Engineer: The target is a DUF1488 family protein from Burkholderia: MTKTSWEPAMSQGIEFVRKWDTTGDAVRFRVRVDGQDHDGRISHTALIFVSGQNPQTIDYGKAFSENLQKILEIVDWVIRRGAINPDGFWISERDVRRRP

The starting binder is: NIRDYLNKDEFEKFVKYAAEAILKELNNKKGKETITIRPAKGGNLKVIIEDEDGEEEEDEYTPEDLSLLIMAKAPKPSKEAKKVVKEIKKKLQQ

Structure prediction before any mutation:
């Protein structure tokens, strides 16, 4: 895969590290941006919106994995806005609906 | 306008469940926000979120997206919430 023009470092400067704990109301995961690890969460509701799947039957771990590239683009955008709190990043359905 | 599809009682119940779902998505730590939902152009709904300091954030949802949010935030929604969402879907398809 080759870059032919600079897309903001969102797709090139962020990598998925690992995920854990897909239960409760969110999936917890770690990304690496510019050599630094960031922990955070994506809400189950956000996963429903990003995947388009039925809330009553969705497999959140699978939805996360199948949509990982889009999720990383959103995380990169959120992190670059500087909206990181001590609990790490939080991706809501609004972030999915409003992603530029 | 969504009020063309829903009578007053149906609209009030829809708004109630939508506001509850929005509060849950914001975060479970605060819960002190005020949610105002009003009809917008084209059958959408304007959502205004006000924190305790009076700061406002505004968003616009389709009725379909609000219905999805209600169902997503209530994995075991009450029979009333299910009925409201079902009625919205039915009316929007026609």
């Amino acid at each position: 895969m080759t870059k032919t023009s600079w897309e903001p470092a969102m797709s090139q400067g962020i990598e998925f590290v690992r995920k854990w704990d897909t239960t409760g109301d969110a999936v917890r995961f770690r990304v690496r941006v510019d050599g630094q690890d960031h922990d955070g969460r994506i809400s189950h509701t956000a996963l429903i919106f990003v995947s388009g799947q039925n809330p009553q039957t969705i497999d959140y771990g699978k939805a996360f994995s199948e949509n990982l590239q889009k999720i990383l683009e959103i995380v990169d955008w959120v992190i670059r806005r500087g909206a990181i709190n001590p609990d790490g990043f939080w991706i809501s359905e609004r972030d999915v609906r409003r992603r530029p | 306008n969504i009020r063309d599809y829903l009578n007053k009682d149906e609209f009030e119940k829809f708004v109630k469940y939508a506001a509850e779902a929005i509060l849950k998505e914001l975060n479970n730590k605060k819960g002190k926000e005020t949610i105002t939902i009003r009809p917008a152009k084209g059958g959408n709904l304007k959502v205004i979120i006000e924190d305790e300091d009076g700061e406002e954030e505004e968003d616009e949802y389709t009725p379909e997206d609000l219905s999805l949010l209600i169902m997503a935030k209530a994995p075991k929604p009450s029979k009333e919430a299910k009925k409201v969402v079902k009625e919205i879907k039915k009316k929007l398809q026609q």

Analyst: Every structure and binding outcome here is a computed prediction, not a measurement.

Engineer: Tell me plainly whether the binder replacements E58->I and D65->Y help or harm binding.

Analyst: They harm predicted binding badly, so the starting design remains the baseline. Binder E58 only grazes target R94 and R98, while D65 rests against target F49. Tyrosine may be too bulky there, but the variant has no reliable pose to check.

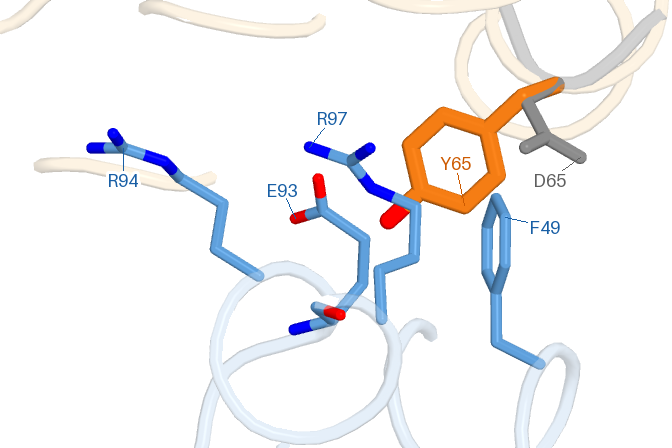
D65->Y overlaid on the earlier pose, with the old side chain gray, the new orange, and target F49, E93, R94 and R97 blue. Only one of the repeated predictions is pictured each time, with dashes for its possible hydrogen bonds; the text goes by what most predictions agree on, which may be fewer bonds.

Engineer: Is E25->Y with A72->I a gain or a loss?

Analyst: A large predicted loss. Binder E25 hydrogen-bonds to target S43 and the E93 backbone, and both it and binder A72 touch target T45. The variant cannot be placed confidently; perhaps the larger side chains crowd that patch.

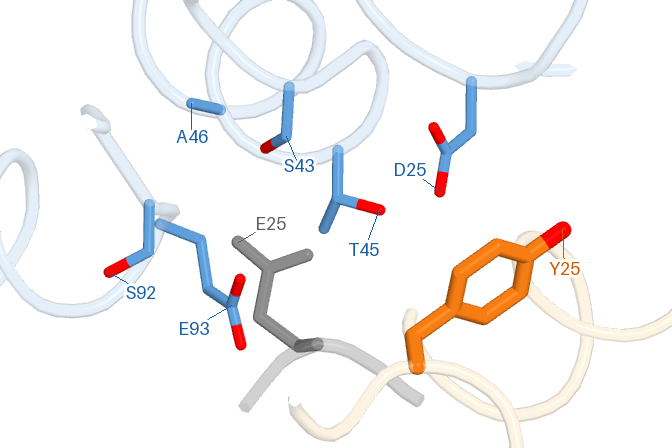
E25->Y beside target S43, T45, S92 and E93.

Engineer: Does E25->W with Y61->R help or hurt?

Analyst: It hurts greatly in the model, leaving no dependable pose. Binder Y61 normally hydrogen-bonds to target E93 and lies against R97, which an arginine might repel. Tryptophan also lacks the hydrogen-bond-accepting carboxylate of binder E25.

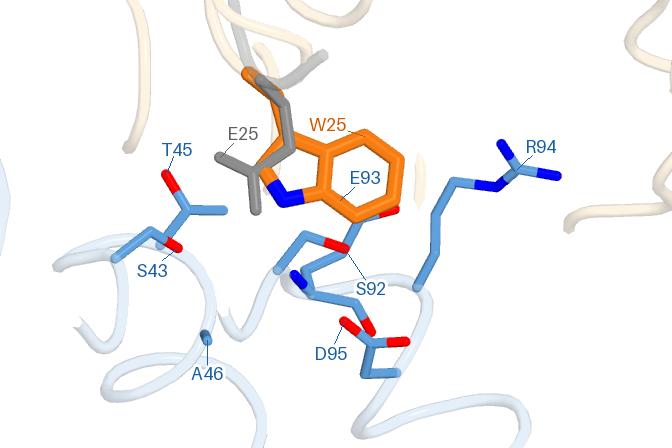
E25->W overlaid on the earlier pose, near target S43, T45 and E93.

Engineer: Could L68->M with L69->M cost the binder some grip?

Analyst: No, the predicted grip stays about the same, and the baseline stands. Binder L68 touches target I48, F49 and P55, whereas M68 keeps only F49. Binder M69 retains target E93 and adds T45 and F49, and binder K24 gains a salt bridge to target D25. These changes may cancel out.

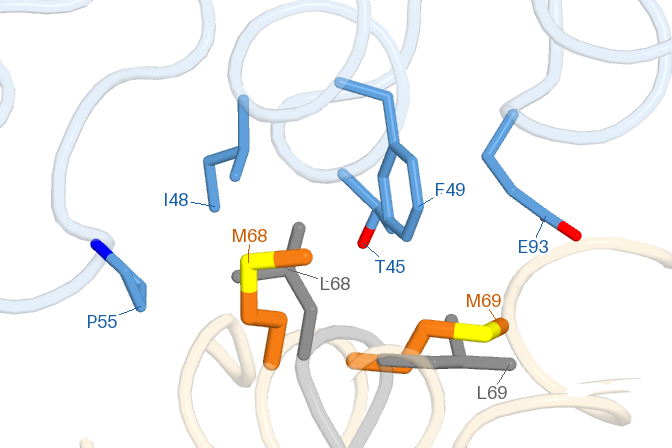
L68->M and L69->M with target T45, I48, F49, P55 and E93.

Engineer: Does E25->K with E60->K damage the interface?

Analyst: Yes, predicted binding suffers severely, and the pose is uncertain. Binder E60 bonds to target R97 through its backbone, which lysine could also do. However, two charge reversals may sit poorly near the target's arginines, and lysine's side chain cannot accept hydrogen bonds as binder E25 can.

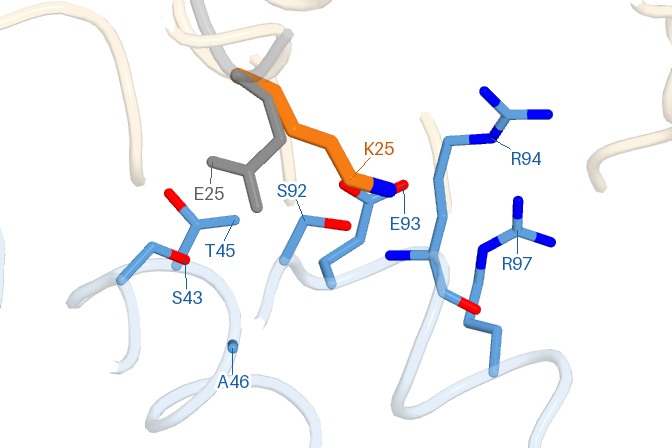
E25->K overlaid on the earlier pose, near target S43, E93, R94 and R97.

Engineer: Is the interaction likely to be reinforced by E25->R with P75->N?

Analyst: No, it is predicted to be badly undermined, with no trustworthy pose. Binder P75, in a loop, only brushes target Q56. Disrupting binder E25's hydrogen bonds is a plausible cause, though losing proline's rigidity could matter too.

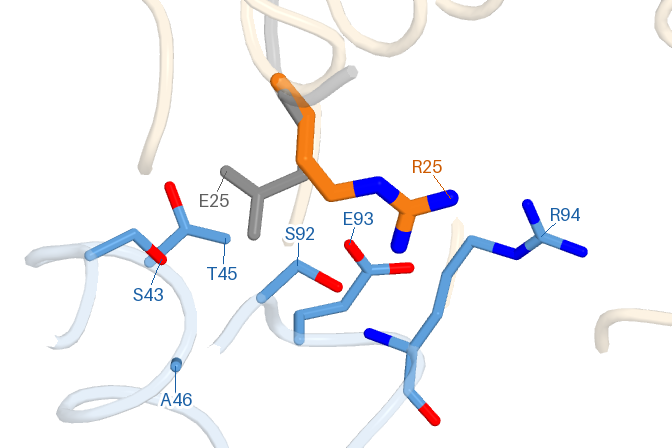
E25->R overlaid on the earlier pose, near target S43, T45 and E93.

Engineer: Plainly, does L26->F with D59->E help or harm?

Analyst: It harms predicted binding. Binder L26 skims target W90 and R94, while D59, on the binder's third strand, forms salt bridges with target R94 and R97. Glutamate keeps the charge, so size at either position may be the problem, but without a reliable pose the cause stays open.

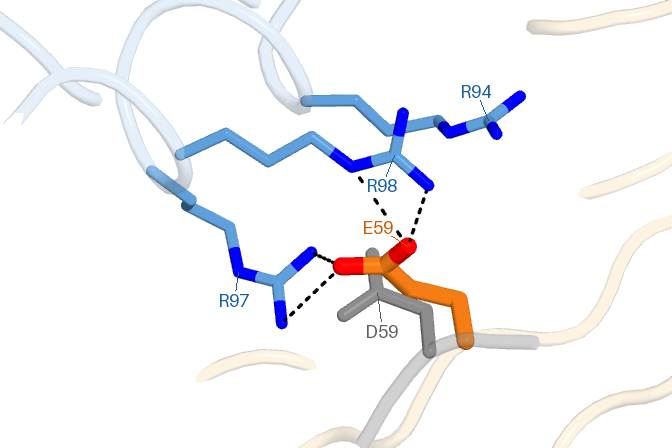
D59->E beside target R94, R97 and R98.

Engineer: In your view, is L26->N with Y61->E a gain or a loss?

Analyst: Seemingly a heavy loss, with no convincing modelled pose. Glutamate removes the binder ring lying against target R97 and may repel target E93. Asparagine also makes binder position 26 polar beside target W90.

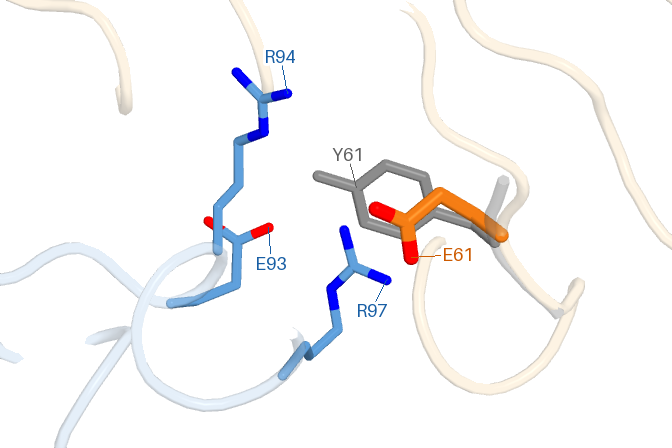
Y61->E overlaid on the earlier pose, near target E93, R94 and R97.

Engineer: Does E25->D with E57->D help or hurt?

Analyst: It helps predicted binding, and both replacements enter the baseline. Binder D25, on the second helix, keeps its bonds to target S43 and the E93 backbone, and adds one from its own backbone to target W90. Binder D57 still pairs with target R94 and R98. Shorter acids may fit more snugly, though neither can be credited alone.

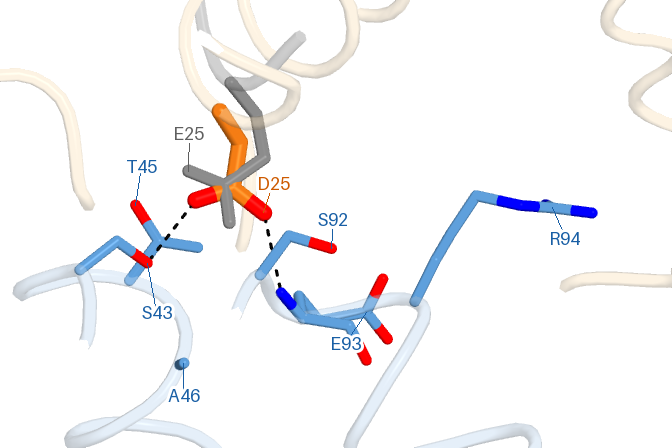
E25->D beside target S43, T45, S92 and E93.

Engineer: Could V15->G with S78->T loosen the grip?

Analyst: Yes, the predicted grip loosens. Neither binder position steadily contacts the target before or after, and the contacts gained elsewhere do not explain the decline. Glycine may destabilize the binder's second helix.

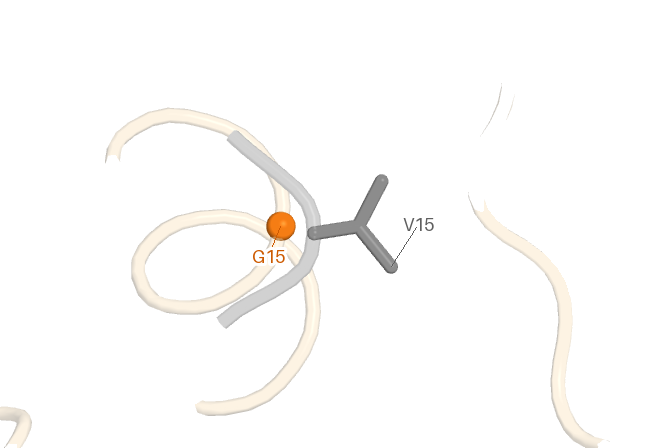
V15->G, with no target residue close enough to draw.

Engineer: Would D59->F with L68->Y damage the interface?

Analyst: No, predicted binding holds about level, so the baseline stays. Binder F59 trades salt bridges for packing against target R94 and R97, while Y68 keeps target P55 but loses I48 and F49. The pose shifts, and binder Y61 loses its bond to target E93. New contacts, including a salt bridge from binder D51 to target R94, may compensate.

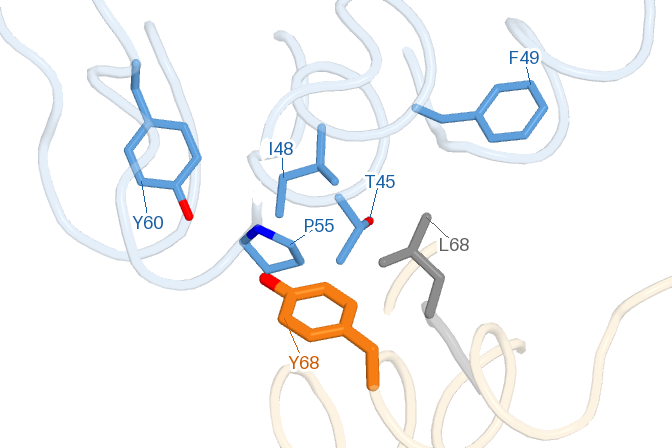
L68->Y beside target I48, F49 and P55.

Engineer: Is L26->F with A72->L likely to reinforce the interaction?

Analyst: No, the model has it greatly weakened. Binder F26 gains a backbone bond to target W90 and leans on R94. Binder L72 leaves target T45 for I48 and P55, the very contacts that binder L68 loses. That suggests the larger residue displaces its neighbour on the third helix.

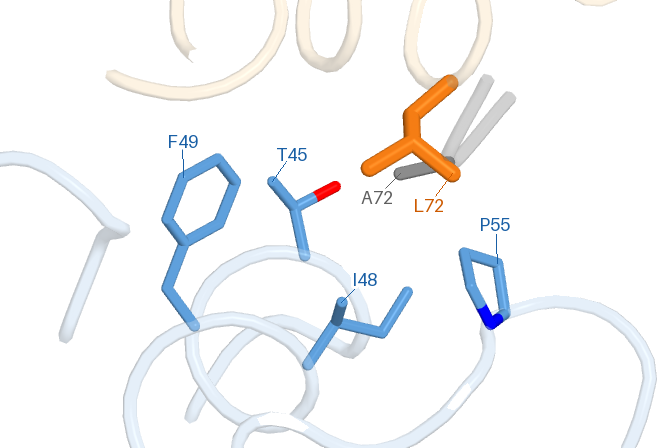
A72->L beside target T45, I48, F49 and P55.

Engineer: Tell me whether N7->G with I49->V helps or harms.

Analyst: It helps in the prediction, and both join the baseline. Binder V49, on the second strand, touches target R94 as isoleucine does, and loop position 7 has no steady contact either way. Binder A74 newly meets target D25, but the contacts offer little explanation beyond that.

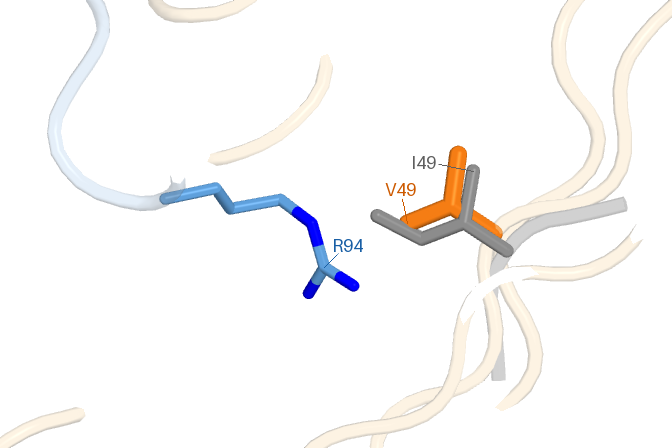
I49->V beside target R94.

Engineer: Is the binder's D25->Y with Y61->N a gain or a loss?

Analyst: A large predicted loss, with no credible pose. The variant removes both the acid that bonds to target S43 and the tyrosine that engages target E93, R94 and R97. Either could be responsible.

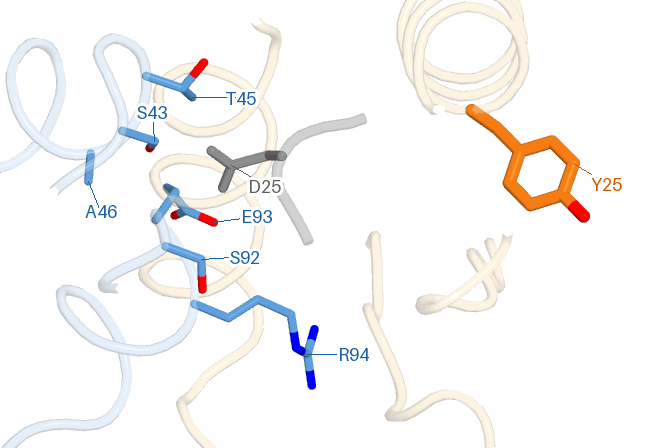
D25->Y overlaid on the earlier pose, near target S43, T45 and E93.

Engineer: Does N28->G with D65->E help or hurt?

Analyst: It helps modelled binding, and both are carried forward. Binder E65 keeps aspartate's contact with target F49 and salt bridge to R97. Binder G28 lightly touches target R41, N85 and W90, where asparagine has no steady contact. Binder N27 lets go of target W90, but K29 now lies against W90, bonds to its backbone and pairs with target D95. Glycine may let that lysine reposition, though its effect is not isolated.

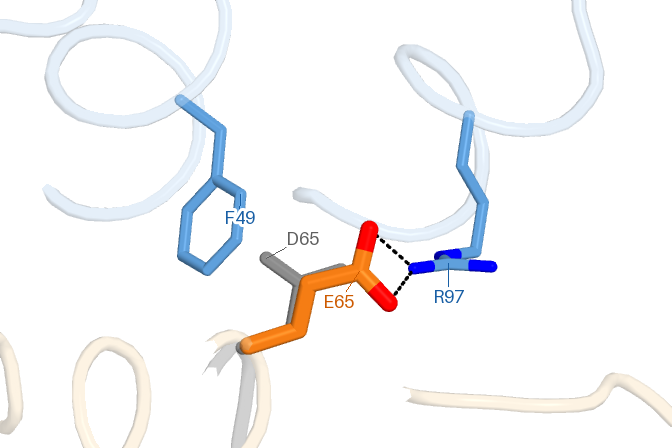
D65->E beside target F49 and R97.

Engineer: Could F11->Y with L69->I cost some grip?

Analyst: Yes, the predicted grip weakens, and neither is kept. Binder position 11 has no steady target contact either way. Binder I69 keeps target F49 but swaps E93 for T45, and binder L68 loses target I48. Isoleucine's branching near the backbone may disturb this helix's packing.

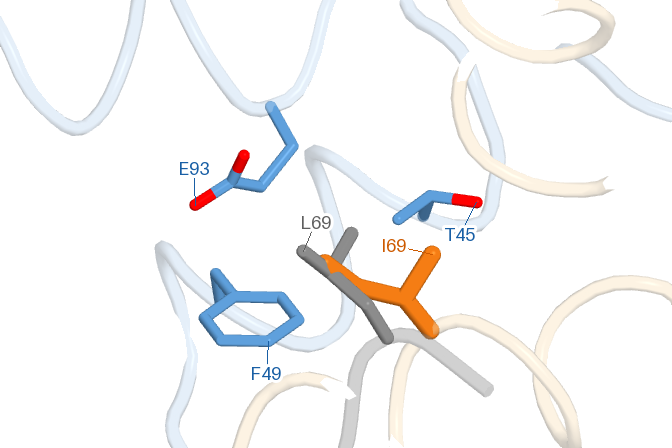
L69->I beside target T45, F49 and E93.

Engineer: Which design comes out best overall?

Analyst: The one carrying N7->G, E25->D, N28->G, I49->V, E57->D and D65->E. It has a confidently modelled interface and is predicted to bind far better than the start.

Its sequence is: NIRDYLGKDEFEKFVKYAAEAILKDLNGKKGKETITIRPAKGGNLKVIVEDEDGEEDEDEYTPEELSLLIMAKAPKPSKEAKKVVKEIKKKLQQ

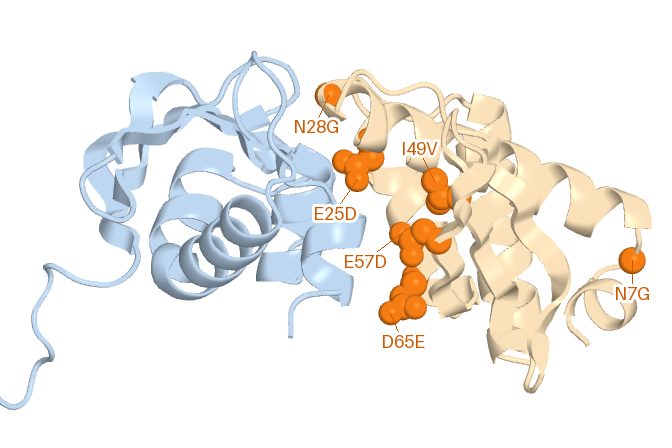
The whole final complex, with the target pale blue, the binder pale orange and side chains that differ from the start as orange spheres.

Engineer: What does this target want from a binder?

Analyst: The predictions favor a short acid at binder position 25, facing target S43 and the E93 backbone. They also favor acids at binder 57, 59 and 65 against target R94, R97 and R98, although one variant with phenylalanine at 59 holds level. Binder Y61 supplies both a ring and hydrogen bonds beside those arginines, and binder K29, following a glycine, reaches target W90 and D95.

On the binder's third helix, they favor leucines at 68 and 69 over the target's nonpolar I48, F49 and P55 patch, with a methionine pair tolerated, and a small alanine at 72 against target T45.

They argue against aromatic or positive residues at binder 25, replacing L26 or Y61, and adding bulk at 72 or a ring at 65. Every variant changes two positions, so each of these single-position preferences remains an inference.